Side chain swaps in a minibinder for a Clostridium DUF1540 protein

The target was a DUF1540 domain-containing protein from Clostridium, possibly a single domain of it: MDFYKRVEENLKKICEECKFNGTSQCIPSRCIIGFASNAIRTAKIKGQQTIEDGTKLIPQDDMKVYDENLIAKSIASVCALCKECKENHDENCIVSLVRRSLENTHLKEDIIYPGNILMYLVNVAEQDRAFSEKIRNEYIQIMEEYKKQLHIDKSVIF

The starting binder had 94 residues: SAEDEFFAELERRVFRFLRQLVREHADELEEEDSDEIGRRFKELFDEVIEEYREELRENPGLPIEYFEAEGKEIAREFFERQLERVRREKAARQ

The two are predicted to dock like this:
């Protein structure tokens, strides 16, 4: 399973629902989704894992109200990508920056991601239980698909 | 710098607060209204931050919460004026 591609596809779905999509009002550098998409593409294509001072690049003046179901789905795919990466999770990590940018669209406070999805979901639930449950459900679906793909791949080898 | 990091964090906190106000009134706001609110507040708050930088230099012990409280009040007053404008424009279209 290509976790980068899954994140990109989920972010694209958010853009497909955006009223500004395809118009001159779509300015990716002022858009949280534009930031997230560019960051993931950079990580995928260039193999780059960090962005220097990346937190300052997250668009703060993006006031668009995003569909929380699509945001939760996107965060779940980012968490799945993070587990696959197994790299350090500092503030400049592209995967961490993308997750935090998406959190900013819905959540009131910063969320600590301790490298463990279960503890992350507990932290999210302290702010918004329903939103945490949406992320959890999407994450479970992603991981079930991944396990099925691994089973198929092992069957082909033998 | 330390000063730049201080005010980057202040900006994050105040804009996140403004975003929550926008979300709370999403039923009343078109996407164009929300986009304009973000742009106008950025222009306003850039000027406010410059004033806060001078105040911090004169009083280096001031905690970020001191500026955050005032910044959030400015954001609230700004948002209320924008919301009133949007409501008035909708009434005029009726």
């Amino acid at each position: 399973m290509d976790f980068y591609k899954r994140v990109e596809e989920n972010l694209k779905k958010i853009c497909e629902e955006c009223k500004f999509n395809g118009t001159s009002q779509c300015i990716p550098s002022r858009c949280i989704i534009g930031f997230a998409s560019n960051a993931i593409r950079t990580a995928k294509i260039k193999g780059q894992q960090t962005i220097e001072d990346g937190t300052k690049l997250i668009p703060q003046d993006d006031m668009k109200v995003y569909d929380e179901n699509l945001i939760a789905k996107s965060i779940a795919s980012v968490c799945a990508l993070c587990k696959e990466c197994k790299e350090n999770h500092d503030e400049n990590c592209i995967v961490s920056l993308v997750r935090r940018s998406l959190e900013n669209t819905h959540l009131k406070e910063d969320i600590i991601y301790p490298g463990n999805i279960l503890m992350y979901l507990v932290n999210v639930a302290e702010q918004d239980r329903a939103f945490s449950e949406k992320i959890r459900n999407e994450y479970i679906q992603i991981m079930e698909e991944y396990k099925k793909q691994l089973h198929i791949d092992k069957s082909v080898i033998f | 710098s330390a000063e730049d990091e201080f005010f980057a964090e202040l900006e994050r906190r105040v804009f996140r607060f403004l975003r929550q106000l926008v979300r709370e009134h999403a039923d009343e706001l078109e996407e164009e209204d929300s986009d304009e609110i973000g742009r106008r507040f950025k222009e306003l708050f850039d000027e406010v931050i410059e004033e806060y930088r001078e105040e911090l230099r004169e009083n280096p012990g001031l905690p970020i919460e001191y500026f955050e409280a005032e910044g959030k009040e400015i954001a609230r007053e700004f948002f209320e004026r924008q919301l009133e404008r949007v409501r008035r424009e909708k009434a005029a279209r009726q």

The site consisted mostly of target loops. The binder's first helix lay across Gln60 to Val65 and Asn104 to Asp110 of the target, while its second helix met the target's Lys19, Phe20 and Arg30. All structures here were modeled, and every effect on binding is a prediction, not a measurement. Each swap was made in the working design, meaning the best one up to that point.

The first design carried E5D, in helix 1, where Glu5 only grazed the target's Lys56. The model suggested that the swap left affinity higher than before. Asp5 formed a salt bridge with that lysine, so the shorter side chain probably placed the same charge more usefully. E5D was kept.

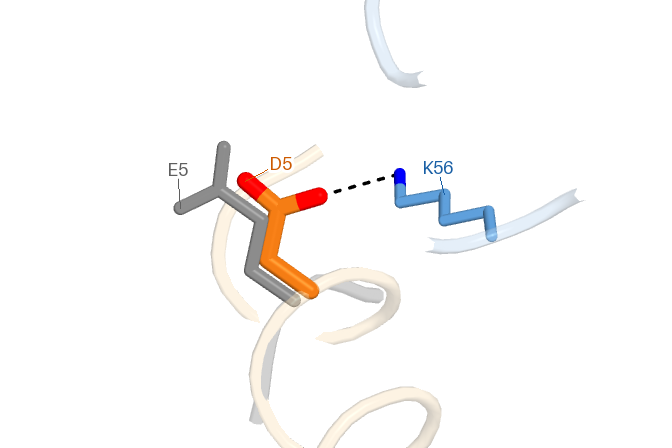
E5D beside the target's Lys56, with the old side chain gray, the new one orange and target residues blue. Each close-up shows one of several predicted models, with close polar atoms joined by dashes; the text counts only contacts that most of the models share.

E31I changed a helix 2 glutamate that lay against the target's Lys19 and Phe20 and hydrogen bonded to the Lys19 backbone. On this prediction, binding became stronger. Ile31 gave up the hydrogen bond but kept both neighbors and also reached the target's Lys64. Elsewhere, binder Arg16 gained a hydrogen bond to target Asn104, and binder Glu32 stopped packing against Lys19. An aromatic ring and the hydrocarbon stems of two lysines plausibly suited a nonpolar partner. E31I joined the working design.

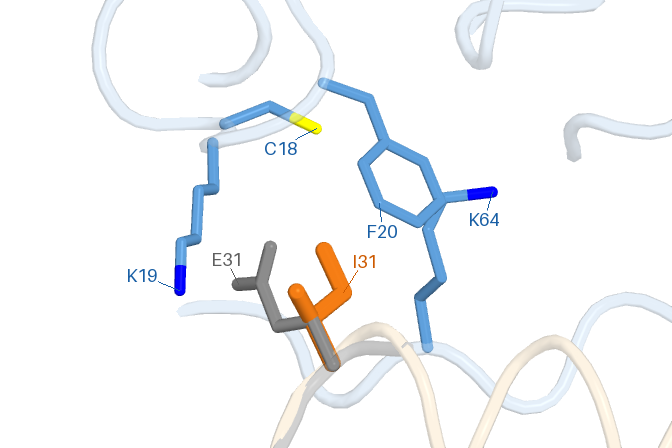
E31I with the target's Lys19, Phe20 and Lys64.

R39E reversed the charge of a helix 2 arginine that rested against the target's Arg30, positive beside positive. In silico, affinity declined sharply relative to the working design. Glu39 found no lasting contact with the target. The long arginine's packing was apparently worth more than relief from the repulsion, and Arg39 stayed.

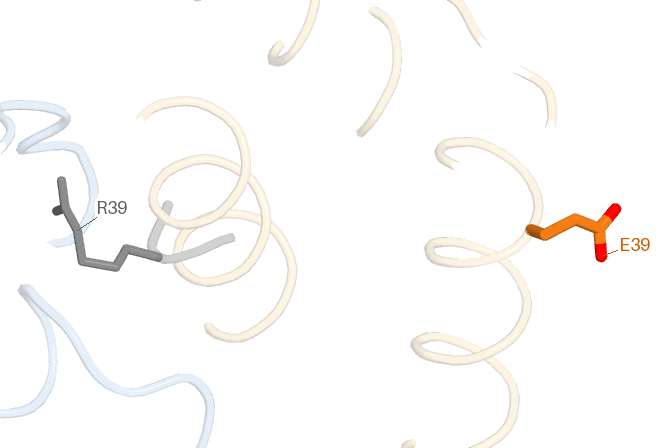
R39E, with the old binder laid onto the new pose and no target residue near enough to draw.

A26G removed the helix 1 methyl group that touched the target's Val65. It produced a large predicted loss in binding, and the model could not place the binder with confidence. Glycine offers no side chain for packing and tends to loosen helices, either of which may have mattered. Ala26 was retained.

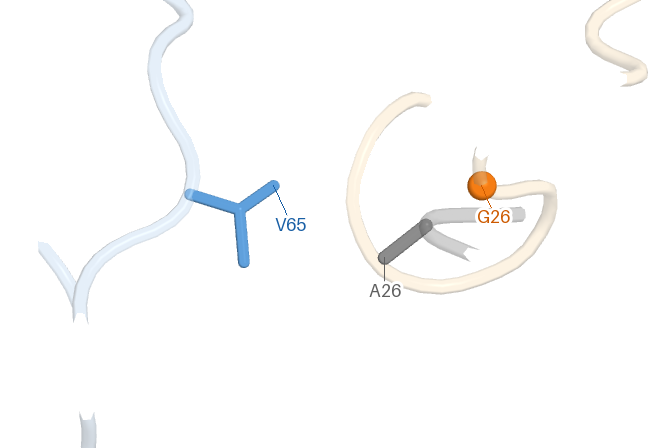
A26G next to the target's Val65.

R19Q shortened a helix 1 arginine that hydrogen bonded to the target backbone at Gln60, Asp62 and Asn104 and packed against Met63 and Thr105. After the swap, the binder was predicted to bind far more loosely. Gln19 kept only the Asp62 bond and the Met63 contact. The pose shifted, and binder Ala8, Arg12 and Arg23 each lost an interaction. Glutamine seemed to lack the reach and the hydrogen bond donors to join both stretches of the target, and the swap was dropped.

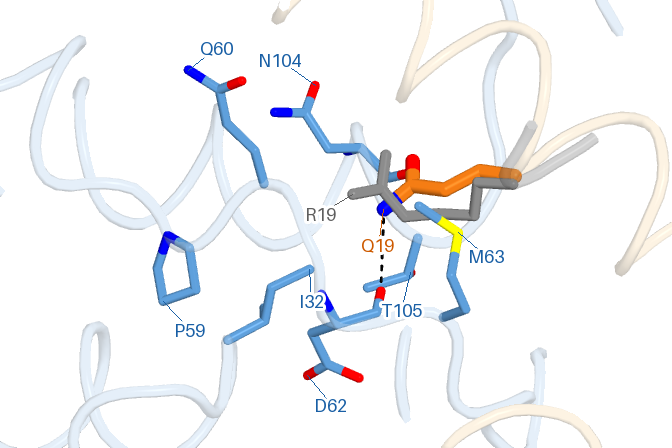
R19Q among the target's Gln60, Asp62, Met63, Asn104 and Thr105.

F15S replaced a helix 1 ring that covered the target's Gln60, Asp61 and Met63. The model suggested much lower affinity. Ser15 hydrogen bonded to both the side chain and backbone of Gln60, and binder Glu11 and Gln82 made new contacts. However, position 15 no longer reached Asp61 or Met63, and binder Arg19 and Val22 lost contacts too. The new polar bonds evidently could not replace broad nonpolar packing, so Phe15 remained.

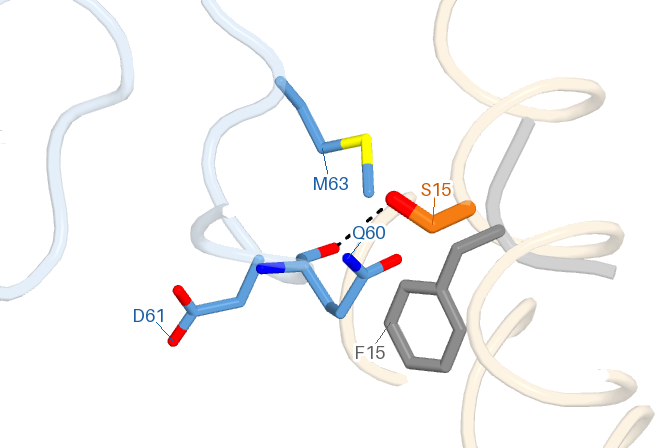
F15S with the target's Gln60, Asp61 and Met63.

A26F put a large ring in place of the alanine touching the target's Val65. On this prediction, binding would be much weaker. No reliable pose emerged, so crowding is only a guess. Taken with the glycine result, this suggested a spot that fitted about one methyl group, and alanine stayed.

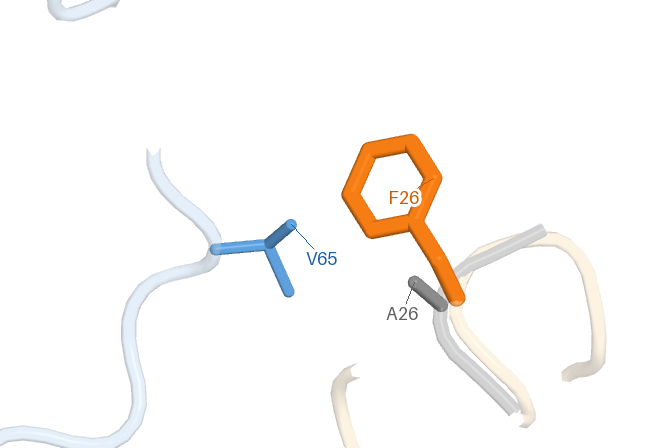
A26F next to the target's Val65.

R19N substituted a short amide for the arginine bonded to the target backbone at Gln60, Asp62 and Asn104. Computed affinity fell far below that of the working design. Asn19 merely touched the target's Met63. Binder Arg16 traded packing on target Lys108 for Asn104, and binder Arg23 lost its hydrogen bond to target His106. Like glutamine, asparagine was probably too short to span the site, and it was discarded.

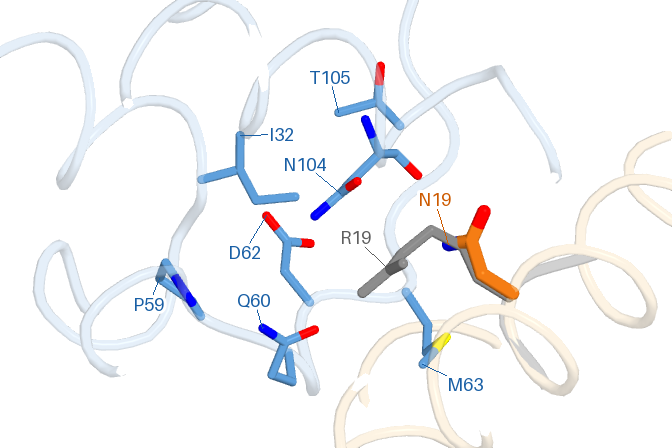
R19N among the target's Gln60, Asp62, Met63, Asn104 and Thr105.

G38L added bulk to helix 2, where Gly38 made only faint contact with the target's Asp61 and Met63. The swap produced a steep loss in predicted binding. The resulting pose was too uncertain to interpret, though the loop may have passed too close to admit a leucine. Gly38 was left in place.

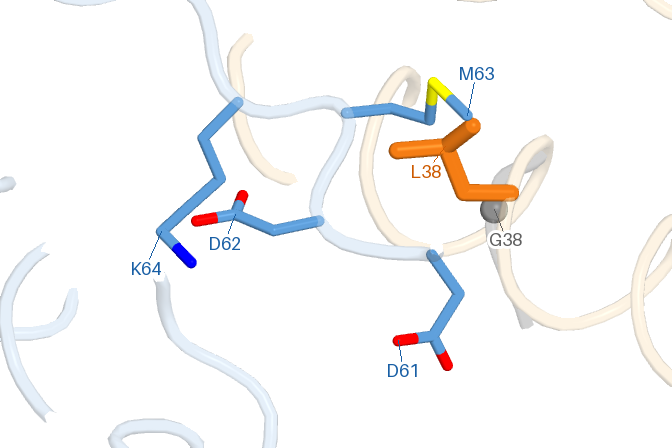
G38L, with the variant laid onto the earlier design's pose beside target residues Asp61 to Lys64.

I31G stripped away the side chain lying against the target's Lys19, Phe20 and Lys64. The binder was then expected to bind much more loosely. Gly31 made no stable contact, and binder Glu32 and Asp35 both came off Phe20. Asp35 gained a hydrogen bond to the target's Met63 backbone but sat near its like-charged Asp62. Bulk at position 31 appeared to seat this part of helix 2, and isoleucine was retained.

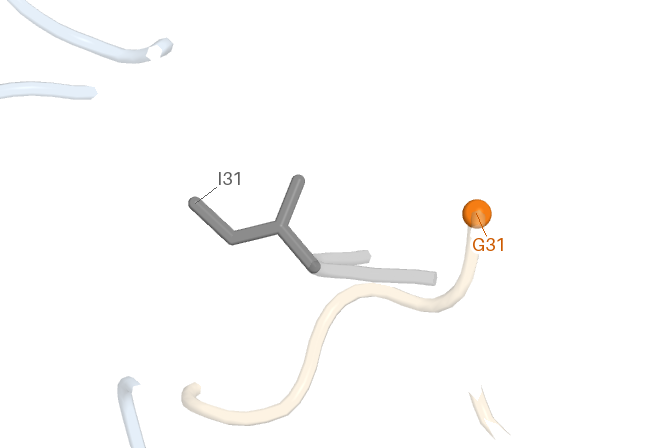
I31G, with the old binder laid onto the new pose and no target residue within drawing range.

S34A removed a hydroxyl from helix 2, where Ser34 just brushed the target's Met63. The model suggested that this raised affinity. Ala34 packed against the methionine, and binder Glu32 regained its packing on target Lys19. A methyl group probably suited the greasy methionine better, and alanine also favors helices. S34A was carried forward with E5D and E31I.

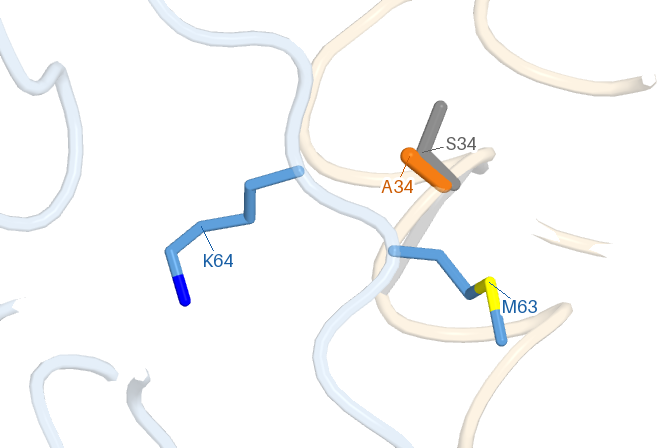
S34A beside the target's Met63 and Lys64.

V22A trimmed a helix 1 valine that also lay against the target's Met63. On this prediction, binding would weaken greatly. Ala22 scarcely reached Met63 or nearby Val65. Binder Arg16 and Gln20 each lost a hydrogen bond, and Glu32 lost its packing on target Lys19. The smaller residue may have left a gap that unsettled the interface, so valine stayed.

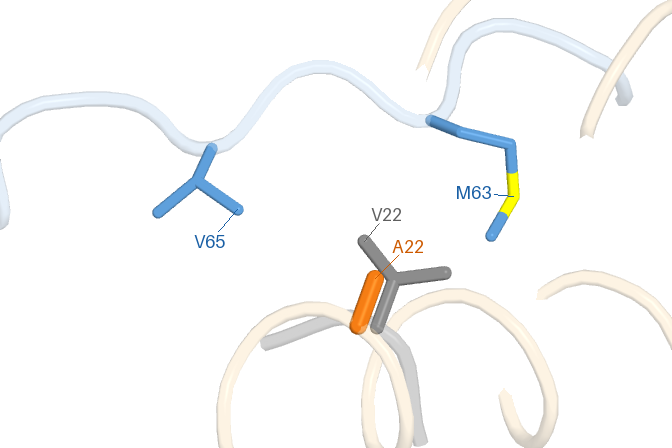
V22A with the target's Met63 and Val65.

L18F enlarged another helix 1 neighbor of the target's Met63. In silico, affinity dropped steeply against the working design. Phe18 still packed on the methionine, so the contacts did not explain the loss. The rigid ring may simply have fitted less well, and Leu18 was kept.

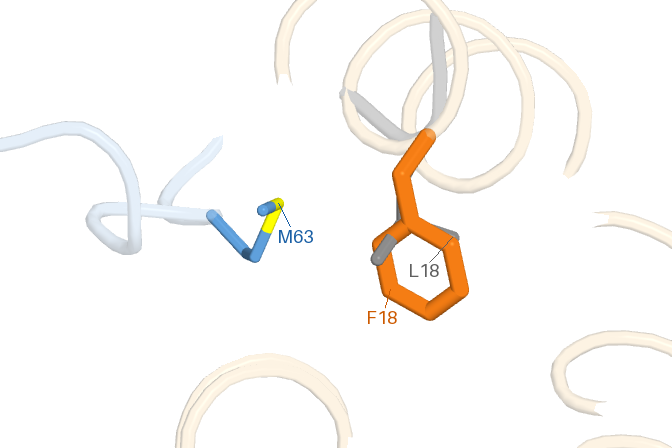
L18F against the target's Met63.

E32Y replaced a helix 2 glutamate that packed against the target's Lys19 and Phe20 and formed a salt bridge with the lysine. It brought a large loss in modeled binding, with no trustworthy pose. Tyrosine cannot supply the negative charge, and its bulk could also have interfered. Glu32 remained.

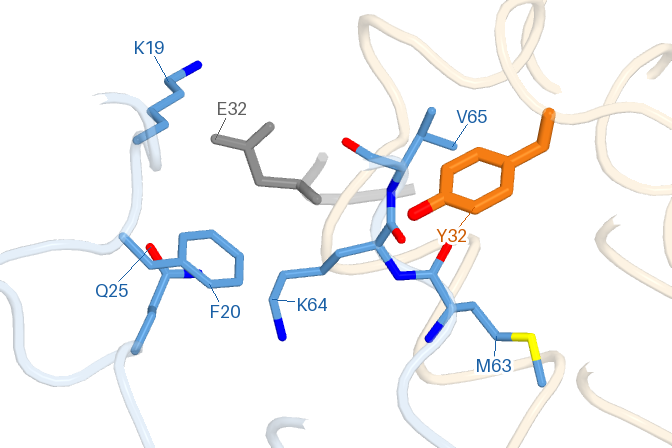
E32Y, with the variant laid onto the earlier design's pose near the target's Lys19, Phe20 and Lys64.

R23M neutralized a helix 1 arginine that formed a salt bridge with the target's Glu68 and both hydrogen bonded to and lay against His106. After the swap, the binder was predicted to bind more loosely, though the drop was moderate. Met23 preserved the His106 packing but neither polar bond, which suggested that the charged tip contributed. The swap was not adopted.

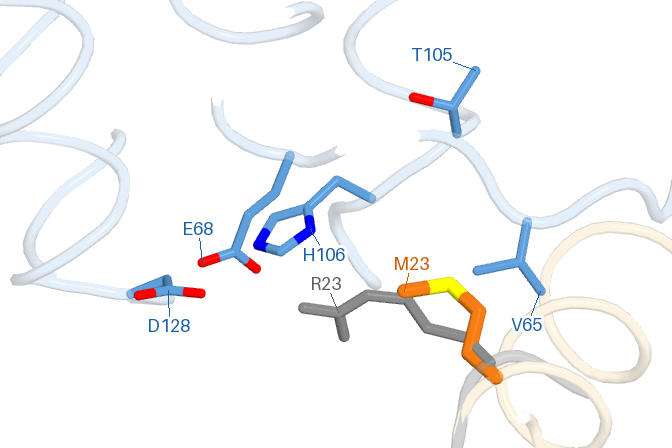
R23M with the target's Glu68 and His106.

R19A cut back to a methyl group the arginine that linked the target's Gln60, Asp62 and Asn104. The model suggested far lower affinity. Ala19 touched only the target's Met63. Binder Arg23 picked up contacts with target Thr105, while binder Ala8 and Gln20 each lost one. These adjustments apparently could not make up for the missing backbone bonds, and Arg19 stayed.

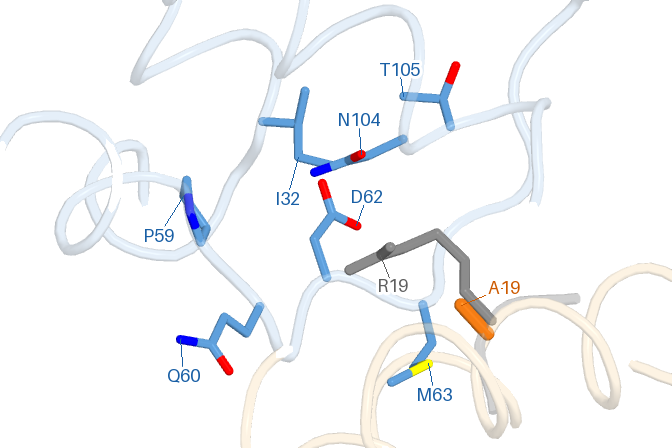
R19A among the target's Gln60, Asp62, Met63, Asn104 and Thr105.

R19S offered a small hydroxyl in place of the same arginine and its bonds to the target backbone. On this prediction, binding would be far weaker. Ser19 touched only the target's Met63. Binder Arg23 again engaged target Thr105, but it and Gln20 lost their hydrogen bonds to target His106. As with the other replacements, short reach was the likely problem, and the swap was rejected.

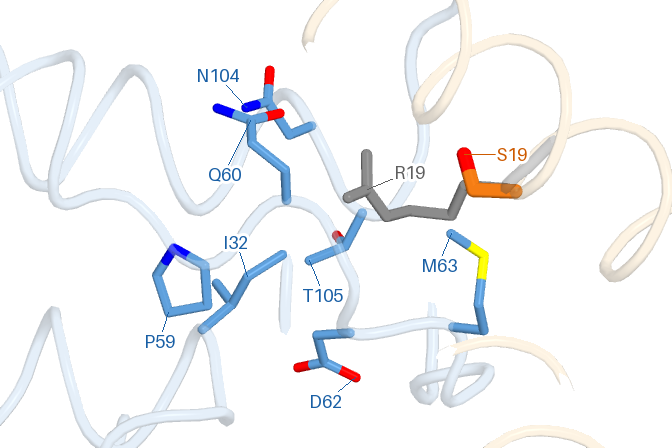
R19S among the target's Gln60, Asp62, Met63, Asn104 and Thr105.

The best design overall combined E5D, E31I and S34A. It had a confidently modeled interface and was predicted to bind far better than the start: SAEDDFFAELERRVFRFLRQLVREHADELEIEDADEIGRRFKELFDEVIEEYREELRENPGLPIEYFEAEGKEIAREFFERQLERVRREKAARQ

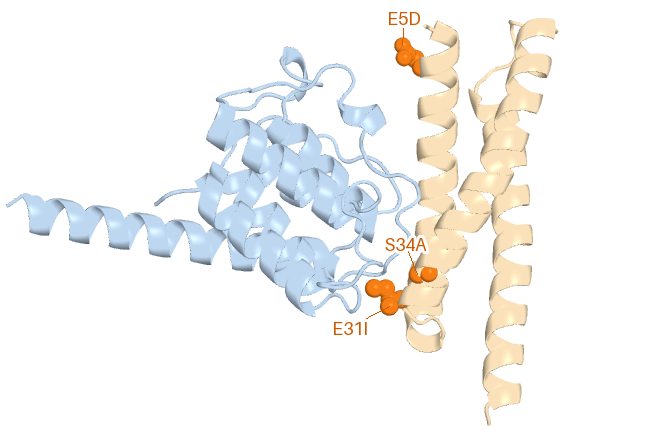
The whole final complex, with the target pale blue, the binder pale orange and side chains that differ from the start as orange spheres.

For this target, the predictions favored a close nonpolar fit around its Met63, supplied by binder Phe15, Leu18, Val22 and Ala34. They favored arginine at binder position 19, where it tied two stretches of target backbone together and none of the shorter residues tried could stand in. Around that center, the preferred pairings of binder with target were Ile31 against Lys19, Phe20 and Lys64, acidic Asp5 and Glu32 at Lys56 and Lys19, and Arg23 at Glu68 and His106.

The predictions argued against shrinking binder positions 15, 19, 22 or 31, against aromatic rings at 18 or 32, and against departing from alanine at 26 or adding bulk at Gly38. They also favored keeping Arg39 against the target's Arg30, where an apparent charge mismatch fared much better than its reversal.